# Shaping a minibinder around a helical threonine

A threonine stands in the middle of this site, on a target helix, offering a hydroxyl for hydrogen bonding and a methyl for nonpolar contact. The target is a putative Se/S carrier protein-like domain-containing protein from Bacillota, and the binder is a helical miniprotein of 94 residues. Every structure and binding effect described here is a model's prediction and should not be taken as an experimental finding.

Target sequence: MLHYLLMCRSLTYAQRASRALERIGITAIITKAPKSATGQGCSYCVKVSEKNLTRSIATLNTAGLGPTRIFLVLDDGSVQEVS

Starting binder: SELIEESLREVRREFPSISSEILTLFQVVAPSLERAARAAAAGGDDDDDEVAEAAEAARANVEAFAEVLREEGFEDMERLMGHLRRLFARLRSQ

Backbone model:
């Protein structure tokens, strides 16, 4: 089952993003950013399912919590950056 | 995929004033269309649940994109949605 990671500016932003998504019924789990993606040590992401991706990004953008980077995690665990 | 990149270039040409936010949403919808198209076109009997999940994800992402366009009053929304439909058709015919 593939999923997406929405990278946040800080843990505080990830917490706000997770809450905003959960208020509209989207499961949004906070996790650490992939090591290959971080240039400054610890960064946090919000994990969402593929079917919720567009609604999640739209909701976060409206709330000023839009992701800085977006990653696709495949079933084999490999990570690809979206765009 | 090359088809997704081509579709993005067509959208930018046809909608030169499109916001970066809307273009980003187009870019995140397109991979779900590609997965749904590949699952439908392959004809393999790998996993009916995987095919169903890909179709549901594509439908949900397209509907969410359409809702954003409606909420923002995007001019000529049907032409932009047409680009997604043509992309899906192209992906299926590969």
């Amino acid at each position: 089952m593939l999923h997406y990671l929405l990278m946040c500016r800080s843990l505080t932003y990830a917490q706000r993003a997770s809450r905003a998504l959960e208020r509209i019924g989207i499961t949004a789990i906070i996790t650490k950013a992939p090591k290959s993606a971080t240039g400054q040590g610890c960064s946090y992401c919000v994990k969402v399912s593929e079917k919720n991706l567009t609604r999640s990004i739209a909701t976060l953008n409206t709330a000023g919590l839009g992701p800085t980077r977006i990653f696709l995690v495949l079933d084999d665990g490999s990570v690809q950056e979206v765009s | 995929s090359e088809l997704i990149e081509e579709s993005l270039r067509e959208v930018r040409r046809e909608f030169p004033s499109i916001s970066s936010e809307i273009l980003t949403l187009f870019q995140v919808v397109a991979p779900s269309l590609e997965r749904a198209a590949r699952a439908a076109a392959a004809g393999g009997d790998d996993d009916d649940d995987e095919v169903a999940e890909a179709a549901e994800a594509a439908r949900a992402n397209v509907e969410a994109f359409a809702e954003v366009l409606r909420e923002e009053g995007f001019e000529d929304m049907e032409r932009l949605m047409g680009h997604l439909r043509r992309l899906f058709a192209r992906l299926r015919s590969q």

The threonine is the target's Thr54. The binder meets it with Val29 from helix 2 and with Asn61 and Ala64 from helix 3. Nearby, binder Leu25 and Val28 lie against target Ile57, and binder Arg35 forms a salt bridge with target Glu50. All mutations are in the binder, and each variant is compared with the baseline, the strongest predicted design up to that point.

## The target helix and the chain end

We begin with Glu53→Asp and Val68→Gly, both in helix 3. The predicted call is a large loss of binding. In the baseline, Glu53 rests against target Met1 and Val68 grazes target Ala58, but the variant cannot be placed reliably. Aspartate shortens the reach, while glycine removes a side chain and tends to loosen a helix. Either could contribute, and neither is kept.

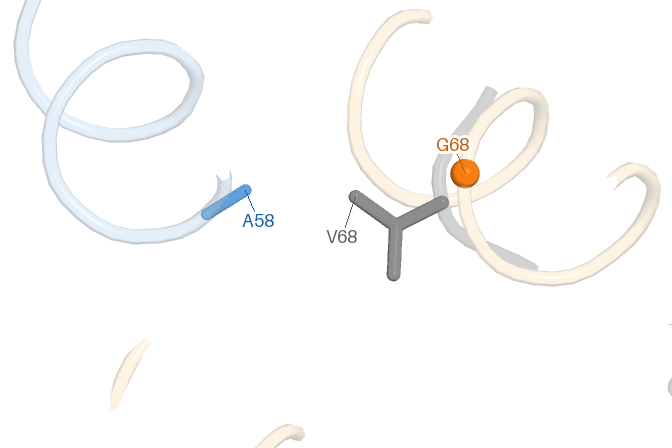
Val68→Gly near target Ala58, with the variant laid onto the earlier pose, the old side chain in gray, the new residue in orange and the target in blue. Each close-up shows one of several predicted models, with close polar atoms joined by dashes; a bond that most other predictions lack is treated as absent in the text.

In the presence of Gln27→Arg in helix 2 and Val68→Thr in helix 3, predicted binding appears enhanced. Gln27 only brushes target Ser83, whereas the longer arginine lies along Val82 and Ser83 and hydrogen-bonds to the Ser83 backbone. Thr68, similar in shape to valine, settles more fully against target Ala58. Both contacts improve, so the credit cannot be divided. The pair enters the baseline.

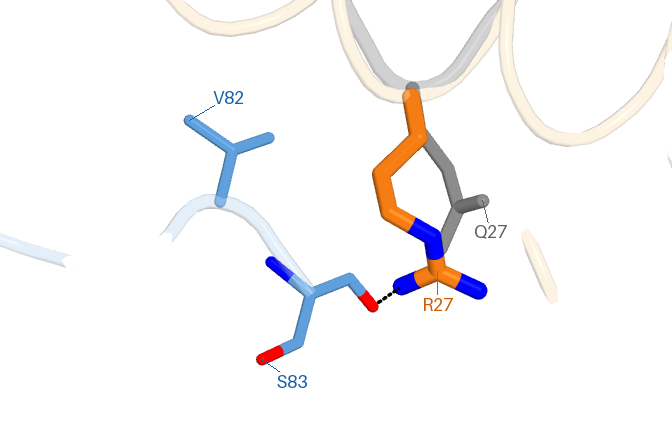
Gln27→Arg beside target Val82 and Ser83.

With Glu2→Arg in helix 1 and Glu21→Asp in helix 2, the modelled complex holds about as before. Position 2 stays off the target with either charge. The shorter Asp21 turns a glancing touch on target Asn61 into a closer fit, but this brings no evident gain here, and the baseline stands.

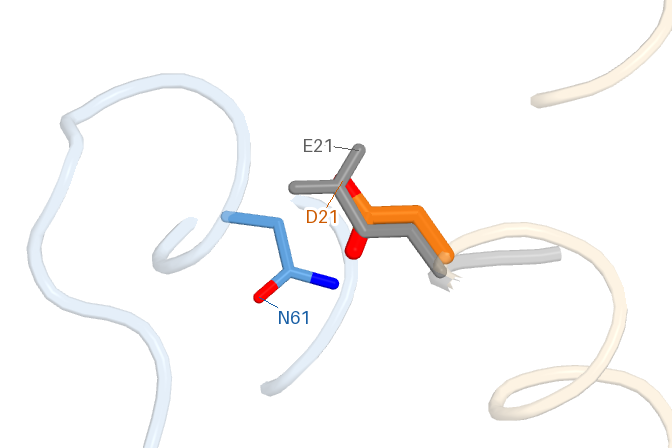
Glu21→Asp beside target Asn61.

For Arg27→Asp in helix 2 and Ala64→Asn in helix 3, the prediction is much weaker binding. No dependable pose emerges, so only the old contacts can guide us. Aspartate lacks the length and the hydrogen-bond donors that arginine brings to target Ser83. Asparagine may crowd the spot where Ala64 fits against target Thr54 and Arg55. Both are dropped.

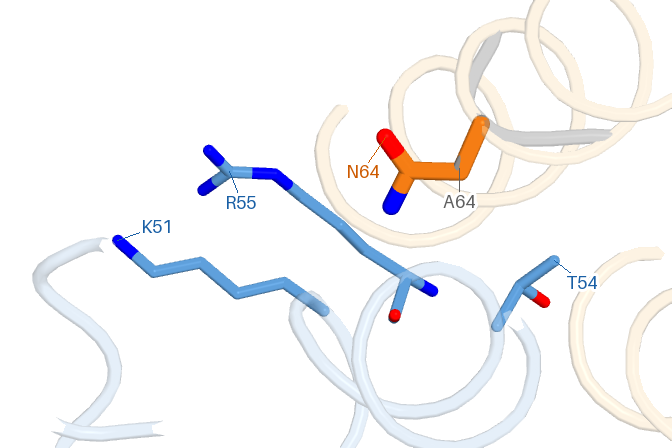
Ala64→Asn, with the variant laid onto the earlier pose, near target Lys51, Thr54 and Arg55.

When Glu21→Asp returns alongside Glu71→Arg in helix 3, binding appears stronger in the model. Asp21 again sits against target Asn61, and Arg71 just reaches target Ala58, where the glutamate makes no lasting contact. Since Asp21 brings no gain with its earlier partner, Arg71 or the combination probably matters, although so light a touch hardly explains the result. Both join the baseline.

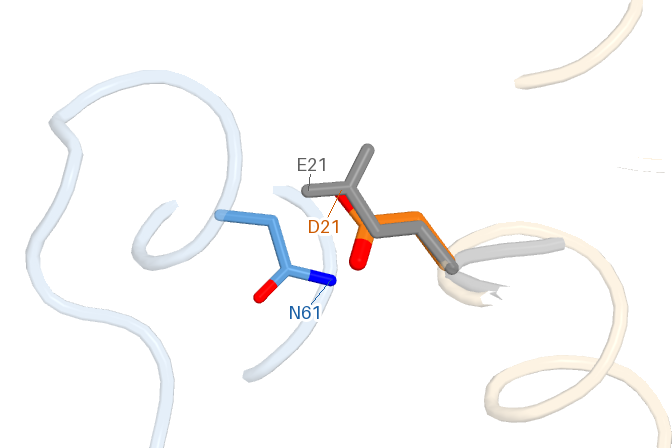
Glu21→Asp with target Asn61, in the variant that also carries Glu71→Arg.

## The rim and the scaffold behind it

Given Gly44→Glu in the loop between helices 2 and 3, plus Phe88→Tyr in helix 4, the computed complex stays about as stable. Neither position engages the target before or after, so the added charge and hydroxyl have no partner there. Binder Arg27 picks up contact with target Val82, to no clear benefit. The baseline is unchanged.

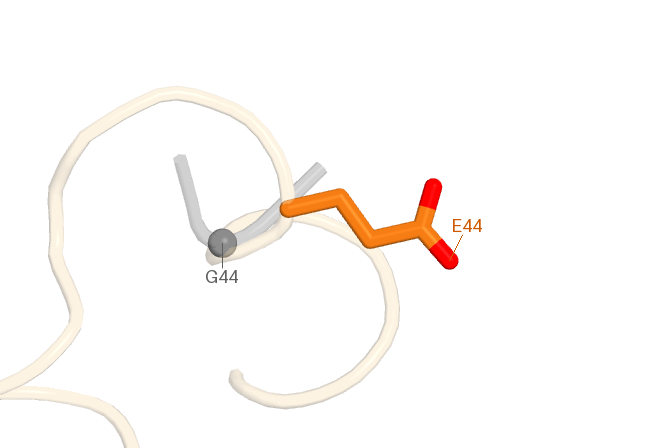
Gly44→Glu, with no target residue close enough to draw.

Next come Asp21→Arg in helix 2 and Ala52→Ile in helix 3, and the predicted call is reduced binding. Arg21 gives up the contact with target Asn61, while position 52 remains outside the interface.

The binder also seems to shift. Its Val28 backbone gains a hydrogen bond to target Tyr4, its Ser32 gains one to target Glu50, and its Pro31 meets target Leu72. Meanwhile, binder Leu25 leaves target Ile57 and Ala58, and Arg27 no longer rests on target Ser83. The new contacts apparently fail to repay those losses, and the variant is set aside.

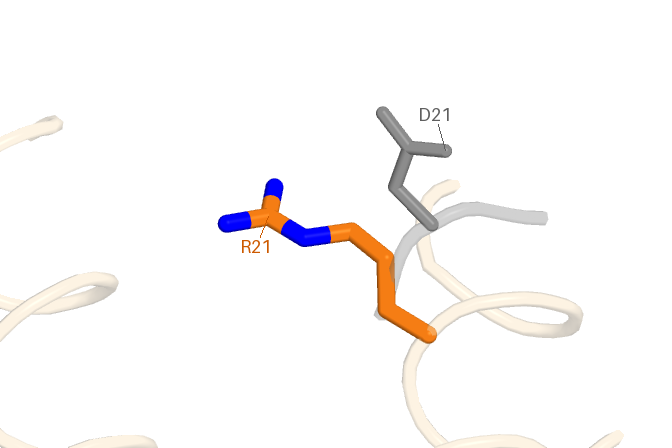
Asp21→Arg, with the old binder laid onto the new pose and no target residue near enough to show.

In the presence of Ile22→Leu in helix 2 and Val51→Ala in helix 3, predicted binding appears unaffected. These nonpolar swaps involve residues that never settle on the target. The binder's own Glu50 comes near target Asp75, a meeting of like charges with no obvious cost. Neither mutation is adopted.

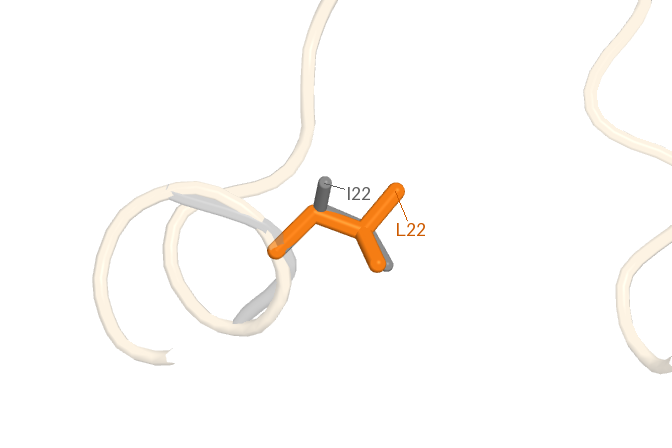
Ile22→Leu, with no target residue in drawing range.

With Gly43→Ala and Asp47→Gly, both in the loop, the complex is expected to hold much as it does already. One mutation removes a flexible glycine, and the other adds one at the expense of a charge. Neither position contacts the target in either form, and the baseline stays.

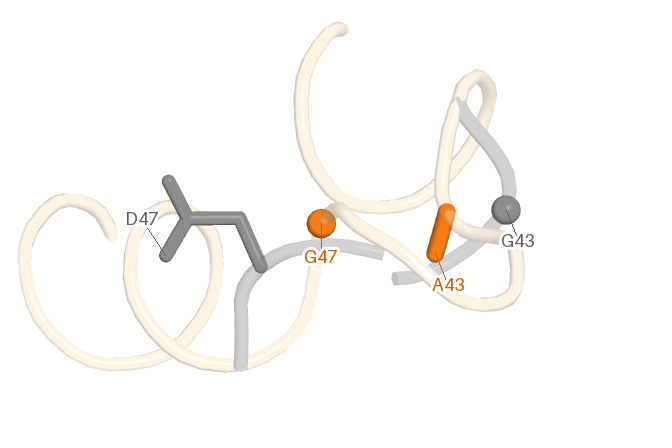
Gly43→Ala and Asp47→Gly, with no target residue close enough to appear.

Pairing Ile22→Leu with Gly44→Glu gives a prediction of essentially unchanged binding. As in their earlier pairings, the helix 2 leucine and the loop glutamate find nothing to hold on the target. That suggests both are tolerated, but neither is carried forward.

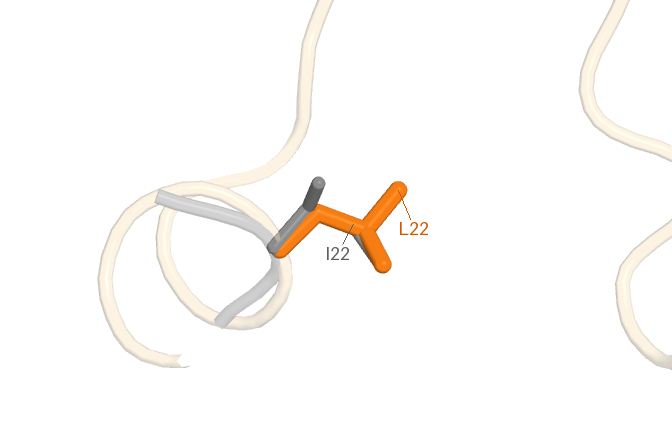
Ile22→Leu in the variant with Gly44→Glu, with no target residue near enough to draw.

With Glu5→Arg in helix 1 and Asp46→Pro in the loop, modelled binding looks about the same. Glu5 skims target Ser83 and the arginine does not, so that touch seems dispensable. Proline restricts the loop's backbone, but at a position clear of the target. We keep the baseline.

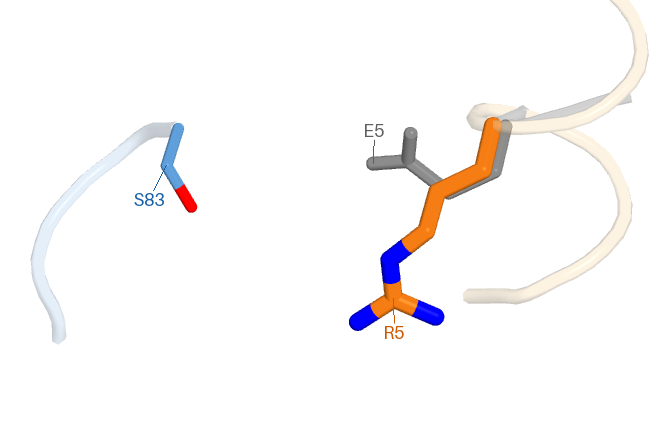
Glu5→Arg near target Ser83.

After Glu5→Ala in helix 1 and Glu53→Gly in helix 3, the predicted complex is about as strong as before. Ala5 loses the faint touch on target Ser83, and Gly53 loses the contact with target Met1. If position 53 can shed its whole side chain, Val68→Gly becomes the likelier cause of the first variant's large loss, though Asp53 is never tested alone. Neither mutation is retained.

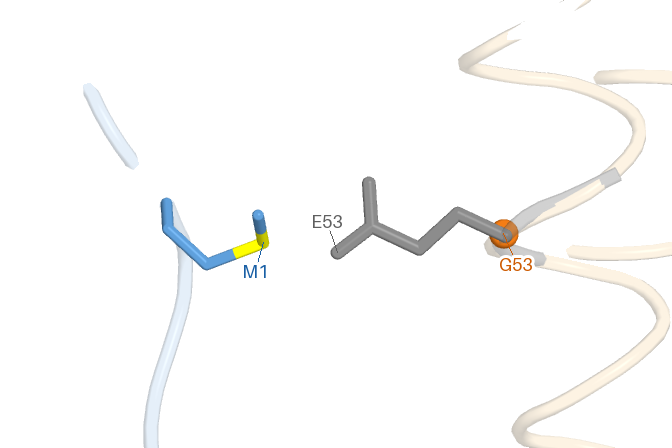
Glu53→Gly near target Met1.

## The face around target Glu50, Thr54 and Ile57

For Ala57→Gly and Phe65→Tyr, both in helix 3, the model calls for weaker binding. The methyl of Ala57 nestles against target Glu50 and Lys51, which glycine only grazes. Position 65 touches target Thr54 lightly with either ring, and binder Arg27 loses its close fit on target Ser83. The missing methyl and a looser helix are plausible causes, but the tyrosine hydroxyl may share the blame. The baseline remains.

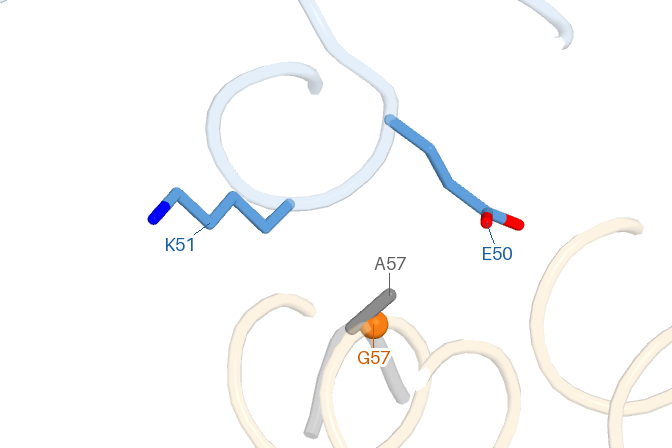
Ala57→Gly beside target Glu50 and Lys51.

In the presence of Arg35→Met in helix 2 and Ala64→Pro in helix 3, predicted binding appears greatly diminished. Methionine preserves the contact with target Leu2 but, being uncharged, loses the salt bridge to target Glu50. Pro64 still meets target Thr54 and Arg55, yet it lacks the backbone NH that a helix needs. Distortion could explain why binder Val28 also parts from target Ile57, and binder Ala57 from target Lys51. Both mutations are discarded.

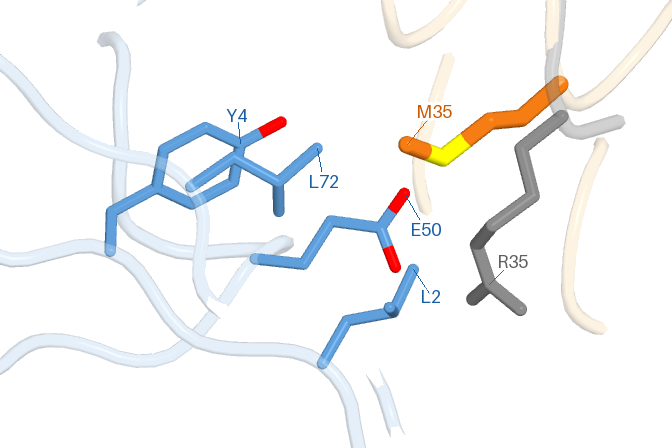
Arg35→Met with target Leu2, Tyr4, Glu50 and Leu72.

Owing to Leu25→Gln and Arg35→Tyr, both in helix 2, the computed complex weakens sharply. The model finds no convincing placement for it. Leu25 normally covers target Ile57 and Ala58, a nonpolar patch that is probably a poor home for glutamine's amide. Tyrosine cannot replace the charge that Arg35 offers target Glu50. Their separate costs are unknown, and neither is kept.

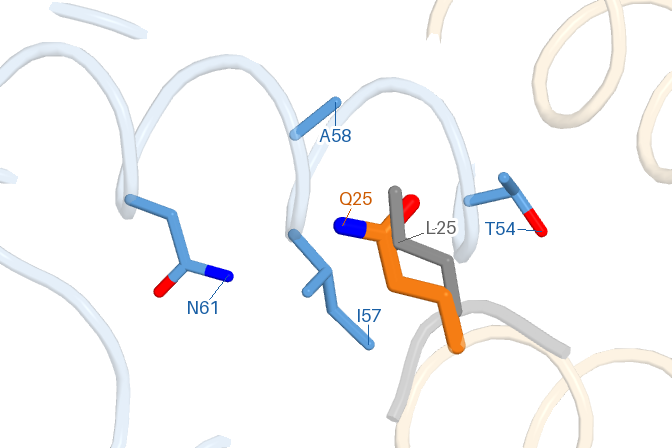
Leu25→Gln near target Thr54, Ile57, Ala58 and Asn61.

Consider Leu25→Tyr in helix 2 with Asn61→Tyr in helix 3: the predicted call is a severe drop in binding. Again the pose is too uncertain to read. In the baseline, binder Asn61 fits against target Thr54 and hydrogen-bonds to its side chain and to the backbone of Glu50 and Thr54. A large ring is unlikely to reproduce that arrangement, and another may overfill Leu25's place on target Ile57. The baseline stands.

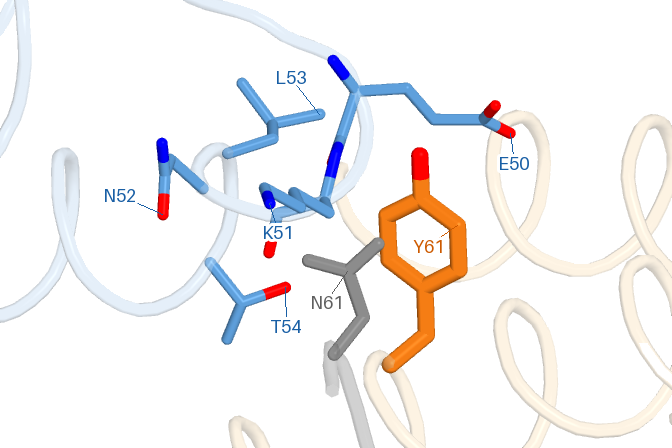
Asn61→Tyr, with the variant laid onto the earlier pose, near target Glu50, Lys51, Asn52, Leu53 and Thr54.

With Arg27→Phe in helix 2 and Phe65→Val in helix 3, binding appears reduced in the model. Phe27 lies against target Val82 and Ser83 but cannot donate arginine's hydrogen bond. Val65 keeps a light touch on target Thr54, which binder Leu25 now also contacts. The lost hydrogen bond may be responsible, or the smaller Val65 may support the binder's fold less well. Neither is adopted.

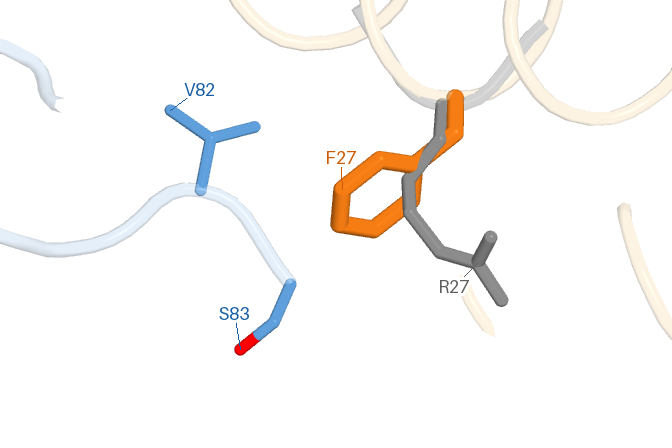
Arg27→Phe beside target Val82 and Ser83.

Owing to Val29→Ala and Arg35→Lys, both in helix 2, the complex is predicted to weaken. Lysine retains the contact with target Leu2 and the salt bridge to target Glu50, whereas Ala29 scarcely reaches the Thr54 that valine covers. This points toward the lost bulk at position 29, although lysine may also be an imperfect substitute. The variant is left behind.

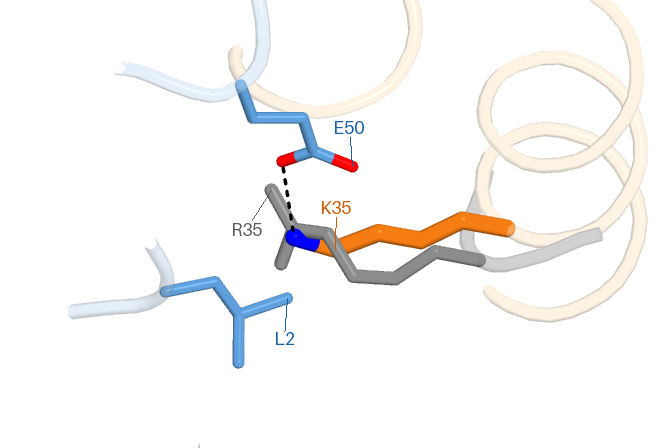
Arg35→Lys with target Leu2 and Glu50.

## The whole interface

The best design carries Glu21→Asp, Gln27→Arg, Val68→Thr and Glu71→Arg. It is predicted to bind far better than the starting binder, and its interface is modelled with confidence.

Final binder: SELIEESLREVRREFPSISSDILTLFRVVAPSLERAARAAAAGGDDDDDEVAEAAEAARANVEAFAETLRREGFEDMERLMGHLRRLFARLRSQ

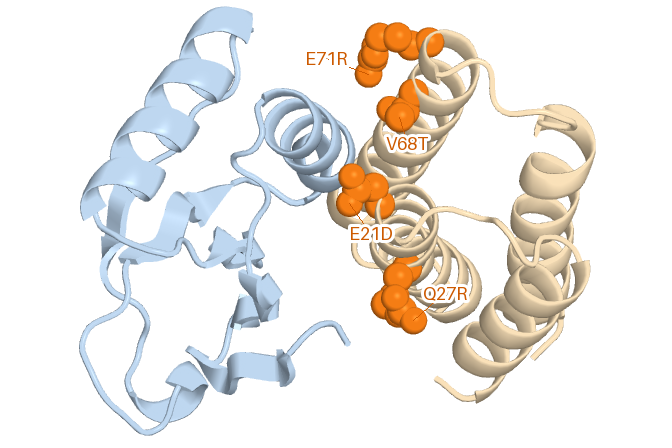
The final complex, with the target in pale blue, the binder in pale orange and the side chains that differ from the start as orange spheres.

Because the mutations come in pairs, the preferences at single positions are inferences. The predictions favor a close fit along the target's Thr54 helix. On the binder, that means medium-sized nonpolar side chains at Leu25, Val28 and Val29, covering target Leu53, Thr54, Ile57 and Ala58. It also means small alanines at 57, 60 and 64, and a compact amide at Asn61 to hydrogen-bond with target Thr54 and the neighboring backbone.

Around that center, the predictions favor a positive charge at binder position 35 for target Glu50 and a long hydrogen-bond donor, Arg27, for the backbone of target Ser83. Asp21 near target Asn61, with Thr68 and Arg71 near target Ala58, completes the favored rim. The loop and helix 1 positions tested appear to matter little, as does the contact with target Met1.

The changes to avoid, on these predictions, are glycine or proline where helix 3 meets the target helix, polar or bulky replacements at binder positions 25 and 64, a ring at 61, a smaller residue at 29, and loss of the positive side chains at 27 and 35.